# Nanobody design against a Planctomycetota nucleotidyltransferase domain-containing protein

The target is a nucleotidyltransferase domain-containing protein from a Planctomycetota bacterium.

Target sequence: MNPDPASLEIARSFVRRAASDVRVVEGYLFGSRARGAATEESDFDILLVSPDFEGVKPHKRPVPLFRHWDYSVSGLDLLCFTPEEFSRSRGMLSIVADVLPTAVPLHP

Starting nanobody, numbered sequentially rather than by an antibody scheme: DVQLVESGGGLVQPGGSLRLSCAYSGSTYNIDAVDWYRQAPGKERELVAGIYNWNDGDADSTNYADSVKGRFTISRDSAKNTVYLQMNSLKPEDTAVYYCNALEGEGWVHNQYWGQGTQVTVSS

Predicted starting complex, target first:
Amino acid sequence: MNPDPASLEIARSFVRRAASDVRVVEGYLFGSRARGAATEESDFDILLVSPDFEGVKPHKRPVPLFRHWDYSVSGLDLLCFTPEEFSRSRGMLSIVADVLPTAVPLHP
Amino acid sequence: DVQLVESGGGLVQPGGSLRLSCAYSGSTYNIDAVDWYRQAPGKERELVAGIYNWNDGDADSTNYADSVKGRFTISRDSAKNTVYLQMNSLKPEDTAVYYCNALEGEGWVHNQYWGQGTQVTVSS
């Protein structure tokens, strides 16, 4: 399944702006937009991996990054992992393991 | 769900001042950030100022758009669940609908909420 080009460009643009604040080592678009099953009203689901999240509680990690999102488009769900957490989550039953097979890589 | 009510907008002459309030209620978790955005007719919504706490134990951090630095001040009164935007030295360019946005979070869950906006008009 392939996302539409506009969804992919919006997500990539967000990741580029977020990379100005944190070292983004991996990024993924997931959910309905990654599967090509989205409507214009669907949220974006984005996962970021950065060593700069170390020592920051999970719910606080996206706080400075949401300011890069264009809310005229739609909503954003943002998951922020350290590399260690991401690696562990892939090797077990987790949301990462569930979504990653259909996720689309986003390169900074 | 979190409810946000903006107030304090109105008509003011250039050089004047207004204080906007964003009162929030109904949160299940802590409110990690409150941001003010504005949208002028025919323009995209833009960030004006934000107040947030990134690490527990730190004081709140603030951020401002370049166009308002030195004129606008954001502050939070957590006892009243209210964030303020003090707007001084207002210019016609500041005319817009001002919206507050709140970020609520716990664990891996994040929710964002928007108010309905309050009009600020700076007439020359």

None of these binders has been made or tested, and all structures and binding effects are computed predictions.

Trial 1. Asp32Ser + Ala33Gly, in CDR1, is predicted to weaken binding. The binder's Asp32 forms a salt bridge with target Lys60, hydrogen-bonds to His59 and rests against Val63, which Ala33 only grazes. Serine removes the charge and glycine adds flexibility, but the variant has no reliable binding pose, so its contacts cannot show which matters. The starting design remains the parent sequence.

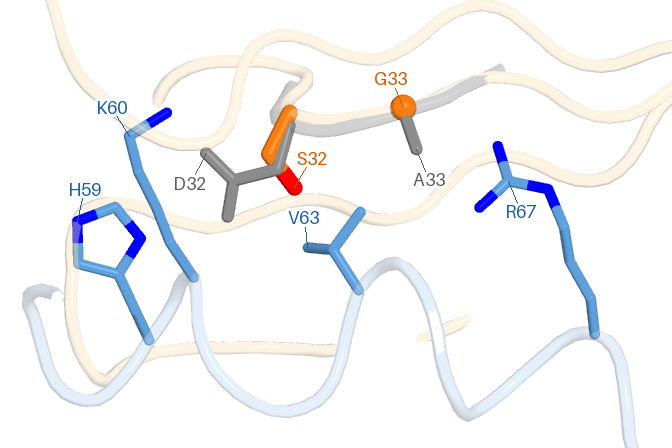
Asp32Ser + Ala33Gly is overlaid on the earlier design's pose near His59, Lys60, Val63 and Arg67, with old side chains gray, new ones orange and target residues blue. Throughout, dashed lines are the polar contacts of just the one model drawn; only those that persist from model to model count as bonds in the text.

Trial 2. Trp54Tyr, in CDR2, is predicted to boost binding. Tryptophan lies against target Val56, Lys60 and Pro64 and donates a hydrogen bond to the Lys60 backbone. Tyrosine gives up that bond, keeps the packing and adds Arg61. An aromatic ring seems to suit this surface of nonpolar groups and long side-chain stems, though the contacts do not clearly explain tyrosine's advantage. Tyr54 enters the parent sequence.

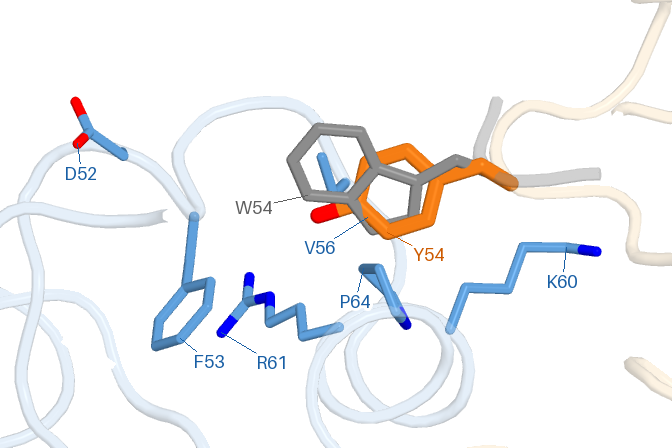
Trp54Tyr is shown with target Phe53, Val56, Lys60, Arg61 and Pro64.

Trial 3. With Asn55Arg + Trp108Tyr, the modelled interface improves. In CDR2, Asn55 hardly reaches the target, whereas arginine hydrogen-bonds to the backbone of target Glu54 and Gly55 and leans on Val56. In CDR3, Tyr108 keeps tryptophan's packing against target Pro58 and Phe81 and turns a simple contact with Glu85 into a hydrogen bond. Elsewhere, binder Asn30 meets His59 and binder Asp32 loses its salt bridge. Either mutation could supply the gain, and both are kept.

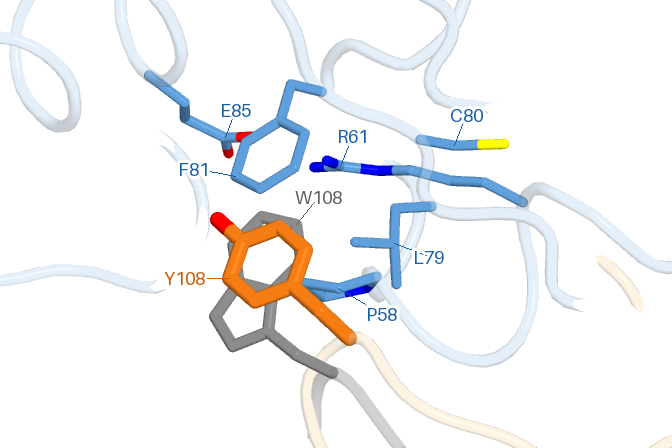
Trp108Tyr is shown with target Pro58, Cys80, Phe81 and Glu85.

Trial 4. Leu103Met + Val109Arg, both in CDR3, is predicted to strengthen binding. Methionine covers target Val63 and Phe66 as leucine does, and its flexible chain may settle more easily against this hydrophobic patch. Val109 only brushes target His59 and Leu79, while arginine reaches Asp77 to form a salt bridge. Their contributions cannot be separated here, and both join the parent sequence.

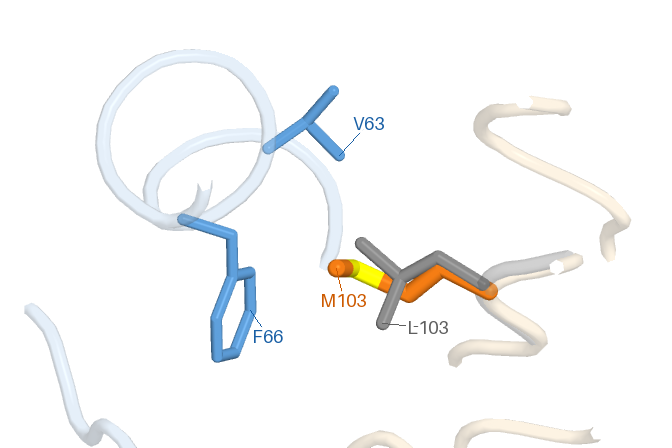
Leu103Met is shown with target Val63 and Phe66.

Trial 5. Tyr52Arg + Arg55Lys, in CDR2, is predicted to diminish binding sharply. In the parent sequence, Tyr52 sits on target Val63 and Pro64, and Arg55 bonds to the backbone of the target's Glu54–Gly55 loop. The variant yields no dependable pose. Placing arginine on a nonpolar patch near target Arg67 may be costly, as may losing the Arg55 bonds. Neither mutation is kept.

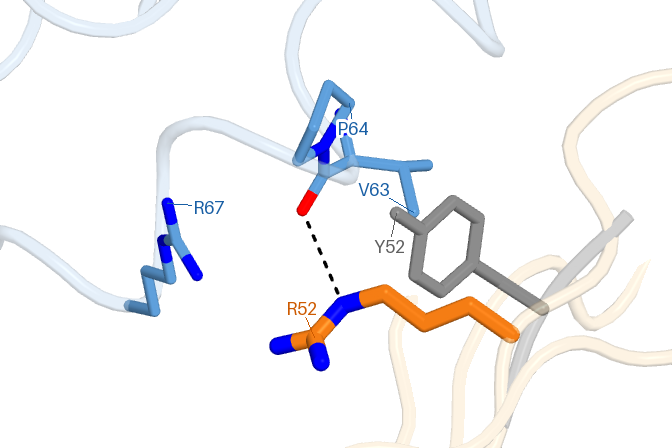
Tyr52Arg is shown with target Val63, Pro64 and Arg67.

Trial 6. The Met103Leu + Glu106Gln variant is predicted to bind worse. Both residues at binder position 103 pack against target Val63 and Phe66, and both at 106 merely skim His59, so the contacts leave this CDR3 result unexplained. A preference for methionine would agree with trial 4, but the lost negative charge could also matter. The parent sequence is unchanged.

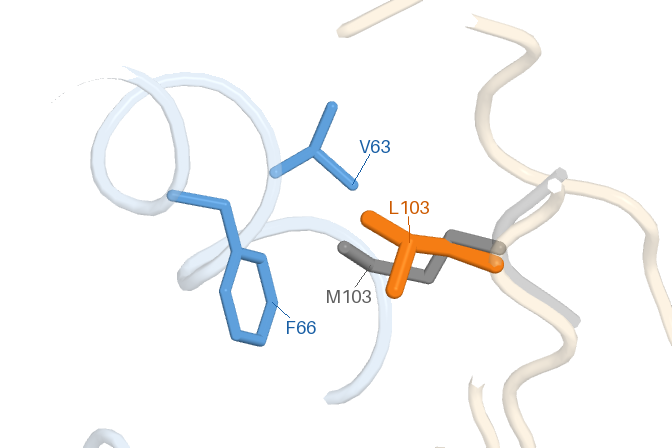
Met103Leu is shown with target Val63 and Phe66.

Trial 7. Under Arg55Lys + Gln112Lys, the modelled interface deteriorates. Lys55 still touches target Val56 but lacks arginine's backbone hydrogen bonds, perhaps because a single amino group spans less than a guanidinium group. In CDR3, Lys112 stays against target Tyr71 but trades glutamine's hydrogen bond to it for one to the Leu76 backbone. Either change could be responsible, and both are dropped.

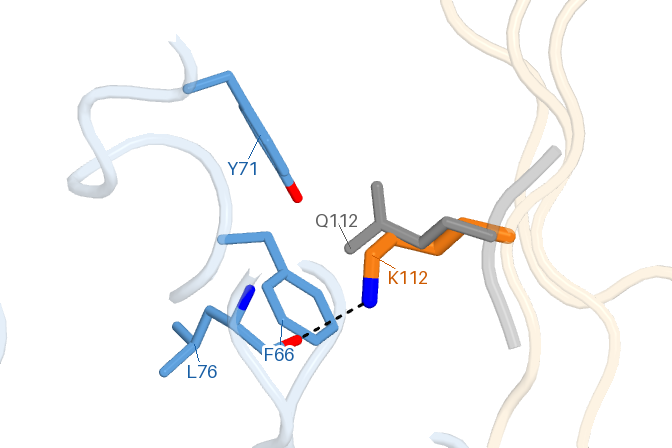
Gln112Lys is shown with target Phe66, Tyr71 and Leu76.

Trial 8. Tyr108Gln is predicted to weaken binding greatly. The tyrosine lies across target Pro58, Cys80, Phe81 and Glu85 and hydrogen-bonds to Glu85. Glutamine retains only Pro58. Binder Ala33 and His110 also lose their packing against target Val63 and Asp77, respectively. This lone mutation suggests that the site needs a broad ring, which a flexible amide cannot replace. Tyr108 stays.

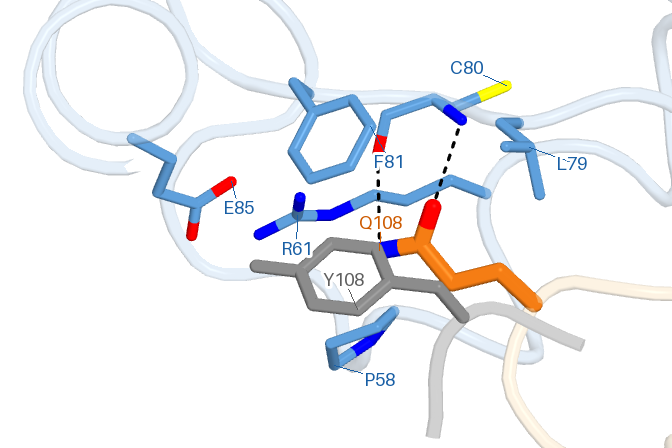
Tyr108Gln is shown with target Pro58, Cys80, Phe81 and Glu85.

Trial 9. Asn30Arg + Tyr52Ala is predicted to bind far worse. In CDR1, Asn30 rests on target His59, whereas arginine brings a positive charge close to Lys60. Ala52 gives up tyrosine's packing on Val63 and Pro64. Binder Asp32 regains its salt bridge, but Ala33 loses target Val63 and Tyr54 loses Val56 and Lys60. Charge repulsion is a plausible cause, though it is not tested alone. The pair is discarded.

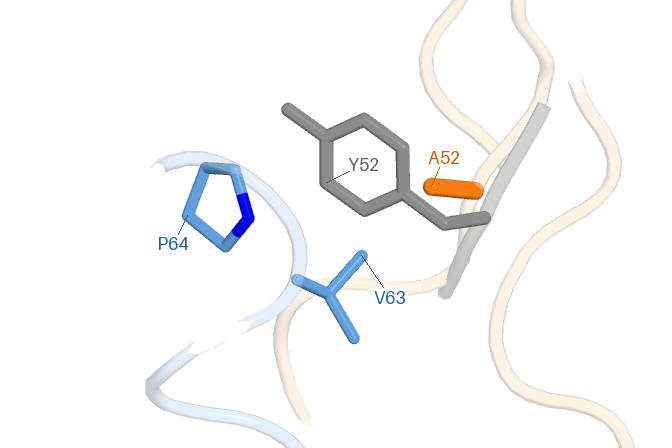
Tyr52Ala is shown with target Val63 and Pro64.

Trial 10. Ala33Gly + His110Thr is predicted to boost binding. Gly33 has little contact with target Val63, where alanine packs. In CDR3, threonine keeps histidine's contacts with target Pro62 and Phe66, leaves Asp77, and moves its backbone hydrogen bond from Leu78 to His59. Binder Asp32 now packs on Lys60 and Gln112 bonds to the Leu76 backbone, while Tyr52 loses Pro64. The smaller residues may let the loops reseat, and both are carried forward. Glycine's tolerance here points to Asp32Ser as the likelier problem in trial 1.

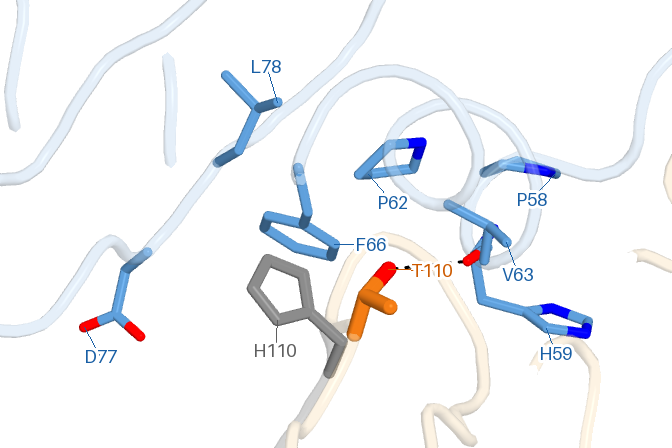
His110Thr is shown with target His59, Pro62, Phe66, Asp77 and Leu78.

Trial 11. The modelled interface deteriorates severely with Gly105Ile. This CDR3 glycine makes only glancing contact with target His59, yet the isoleucine variant has no trustworthy pose. The loop may need a backbone shape that glycine allows, or there may be no room for a branched side chain. Gly105 is retained.

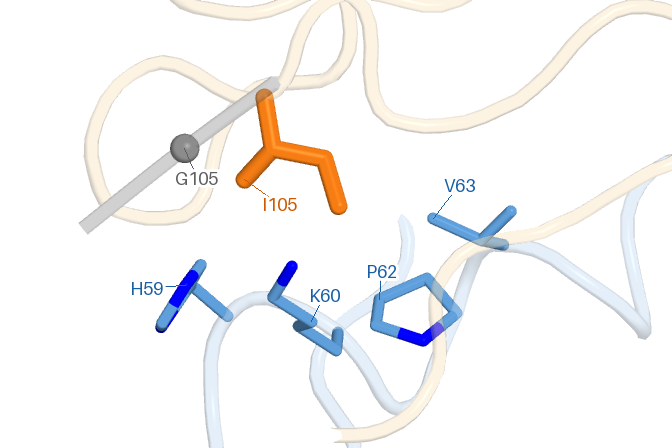
Gly105Ile is shown with target His59, Lys60, Pro62 and Val63.

Trial 12. Asp32Asn + Tyr54Arg is predicted to diminish binding greatly. Asn32 still packs on target Lys60 and adds a hydrogen bond to it, but carries no charge. Arg54 keeps only Pro64 among tyrosine's partners and sits close to target Arg67, while binder Arg55 loses its bond to the Glu54 backbone. Both mutations make the binder more positive opposite a basic surface, which probably compounds the lost ring packing. Neither is adopted.

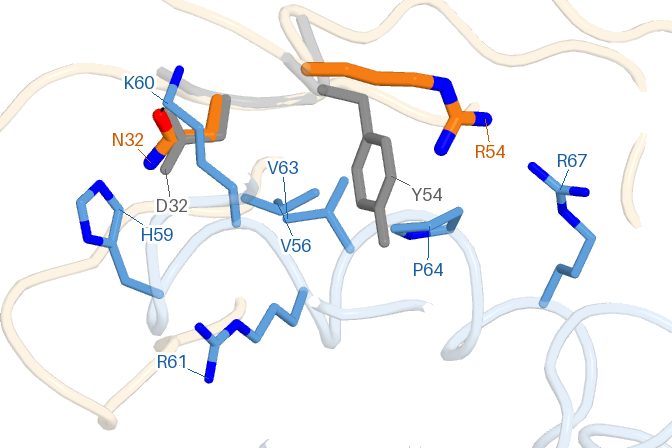
Asp32Asn + Tyr54Arg is shown with target Val56, Lys60, Arg61, Pro64 and Arg67.

Trial 13. Tyr54Trp leaves predicted binding about the same. Tryptophan keeps all of tyrosine's partners, adds target Phe53 and hydrogen-bonds to the backbone of Lys60 and Arg61. Binder Tyr52 also regains Pro64. These extra contacts bring no clear gain, and tyrosine's advantage in trial 2 appears to depend on the surrounding sequence. The parent sequence keeps Tyr54.

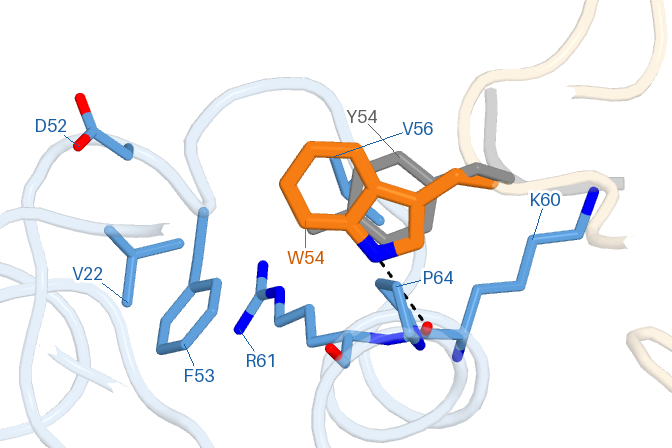
Tyr54Trp is shown with target Phe53, Val56, Lys60, Arg61 and Pro64.

Trial 14. Arg55Lys + Tyr108Asn is predicted to bind worse. Lys55 again touches target Val56 without bonding to the Glu54 backbone. Asn108, like glutamine, holds only Pro58 and lets go of Cys80, Phe81 and Glu85. The backbone bonding between binder Gly107 and target His59 shifts, and binder Asn63 leaves Arg67. Trial 8 makes the missing ring a likely contributor, and the pair is set aside.

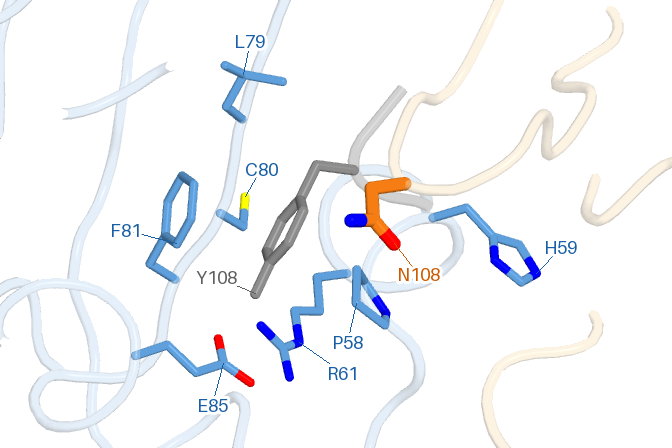
Tyr108Asn is shown with target Pro58, Cys80, Phe81 and Glu85.

Trial 15. Ile51Thr + Tyr52Ala, in CDR2, is predicted to strengthen binding. Ile51 has no steady target contact, and threonine only grazes Arg67. Ala52 exchanges tyrosine's packing on Val63 for light contact with Val63 and Arg67. Binder Asn63 leaves Arg67, while binder Asp35 now packs against it and forms a salt bridge, possibly because removing the ring clears the way. Alanine's tolerance here casts suspicion on Asn30Arg in trial 9, although the backgrounds differ. Both mutations pass into the parent sequence.

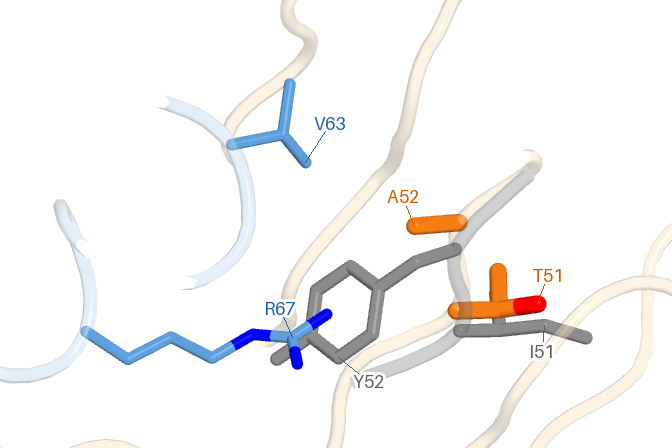
Ile51Thr + Tyr52Ala is shown with target Val63 and Arg67.

Trial 16. Gly50Met + Asp56Leu, also in CDR2, is predicted to weaken binding markedly. Asp56 forms salt bridges with target Lys57 and Lys60, whereas leucine finds no stable partner. Met50 packs on target Arg67, which glycine scarcely touches, and binder Asp35 loses its hold on that arginine. Binder Asn53 also loses its backbone bond to Lys60. Asp32 gains a salt bridge to Lys60, apparently too little to offset the lost charge pairs. Neither mutation is retained.

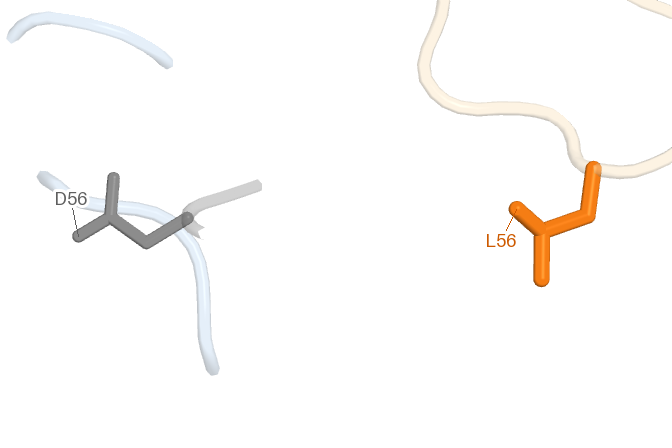
Asp56Leu is shown with the old binder overlaid on the new pose and no target residue near enough to draw.

Trial 17. With Asp32Asn + Asn53Gly, the modelled interface deteriorates badly. Asn32 packs on target Lys60 as aspartate does, but without the complementary charge. In CDR2, Asn53 holds Lys60 through side-chain and backbone hydrogen bonds, while glycine merely brushes Pro64. The loop seems to slip: binder Tyr54 leaves Lys60 and meets target Val22, and Arg55 loses its bond to Glu54. Binder Ala52 gains a backbone bond to Arg67, but Asp35 loses packing there. The parent sequence stands.

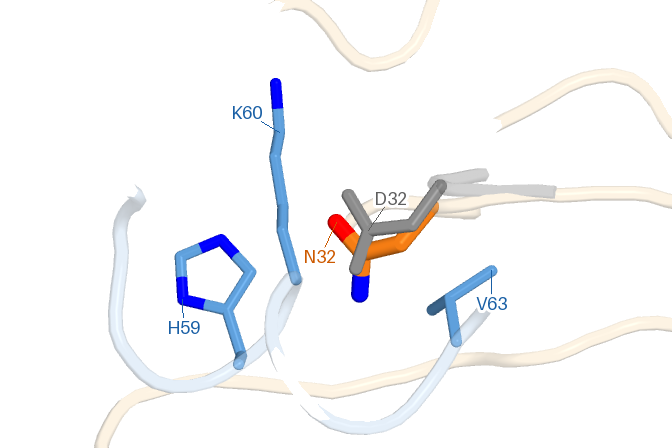
Asp32Asn is shown with target His59, Lys60 and Val63.

Trial 18. Asp32Thr + Gly50Glu is predicted to bind much worse. Thr32 packs on target His59 instead of Lys60. Despite its opposite charge, Glu50 hardly touches target Arg67, and binder Asp35 loses its salt bridge there, as it does with Met50. A side chain at 50 may therefore obstruct that pairing. Binder Tyr37 also leaves target Tyr71, although Arg109 recovers its salt bridge to Asp77. Both mutations are dropped.

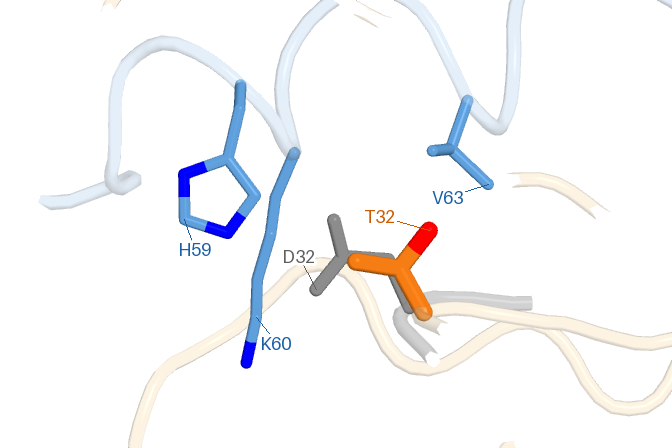
Asp32Thr is shown with target His59, Lys60 and Val63.

Trial 19. Arg109Thr makes no clear difference to predicted binding. In this parent sequence, Arg109 has no salt bridge to target Asp77 and only skims His59, as does threonine. The position appears tolerant, so the bridge seen in trial 4 is not a fixture of the interface. Arg109 remains.

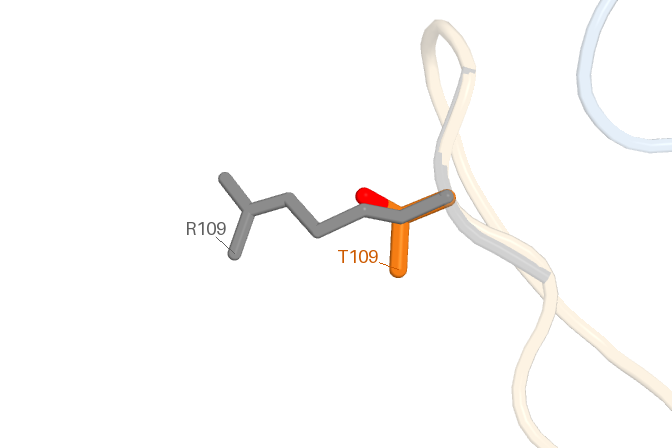
Arg109Thr is shown with no target residue near enough to draw.

The best design is the parent sequence from trial 15. It has a confidently modelled interface and is predicted to bind far better than the start, carrying Ala33Gly + Ile51Thr + Tyr52Ala + Trp54Tyr + Asn55Arg + Leu103Met + Trp108Tyr + Val109Arg + His110Thr.

Final sequence: DVQLVESGGGLVQPGGSLRLSCAYSGSTYNIDGVDWYRQAPGKERELVAGTANYRDGDADSTNYADSVKGRFTISRDSAKNTVYLQMNSLKPEDTAVYYCNAMEGEGYRTNQYWGQGTQVTVSS

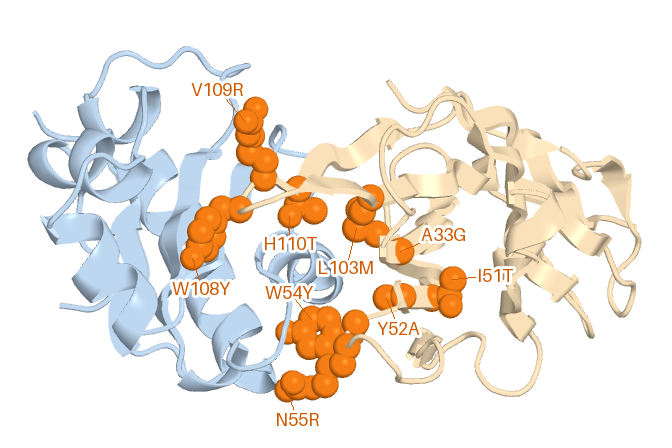
The final complex is shown with the target pale blue, the binder pale orange and side chains that differ from the start as orange spheres.

The predictions favor a binder that meets the basic residues in and beside the target's Pro58–Arg67 helical stretch with acidic and polar groups. Binder Asp56 pairs with Lys57 and Lys60, Asn53 hydrogen-bonds to Lys60, Asp32 lies against it, and Asp35 pairs with Arg67. Binder Arg55 suits the neighboring loop, where it reaches the Glu54 backbone and lysine does not. Much of this evidence comes from paired mutations, so individual contributions remain uncertain.

Aromatic rings are favored at two binder positions: tyrosine or tryptophan at 54, against target Val56, Lys60, Arg61 and Pro64, and tyrosine at 108, against Pro58, Cys80, Phe81 and Glu85. Binder Met103 and Thr110 supply nonpolar surface over target Pro62, Val63 and Phe66, while Gly107 and Thr110 bond to the His59 backbone. Binder Gln112 and framework residues Tyr37 and Trp114 gather around target Tyr71.

The predictions argue against bulk at binder Gly105 and amides at 108. Less directly, they disfavor larger residues at Gly50, replacing Asp32, Asn53 or Asp56, and arginine at 30, 52 or 54, where it would face the target's own positive charges.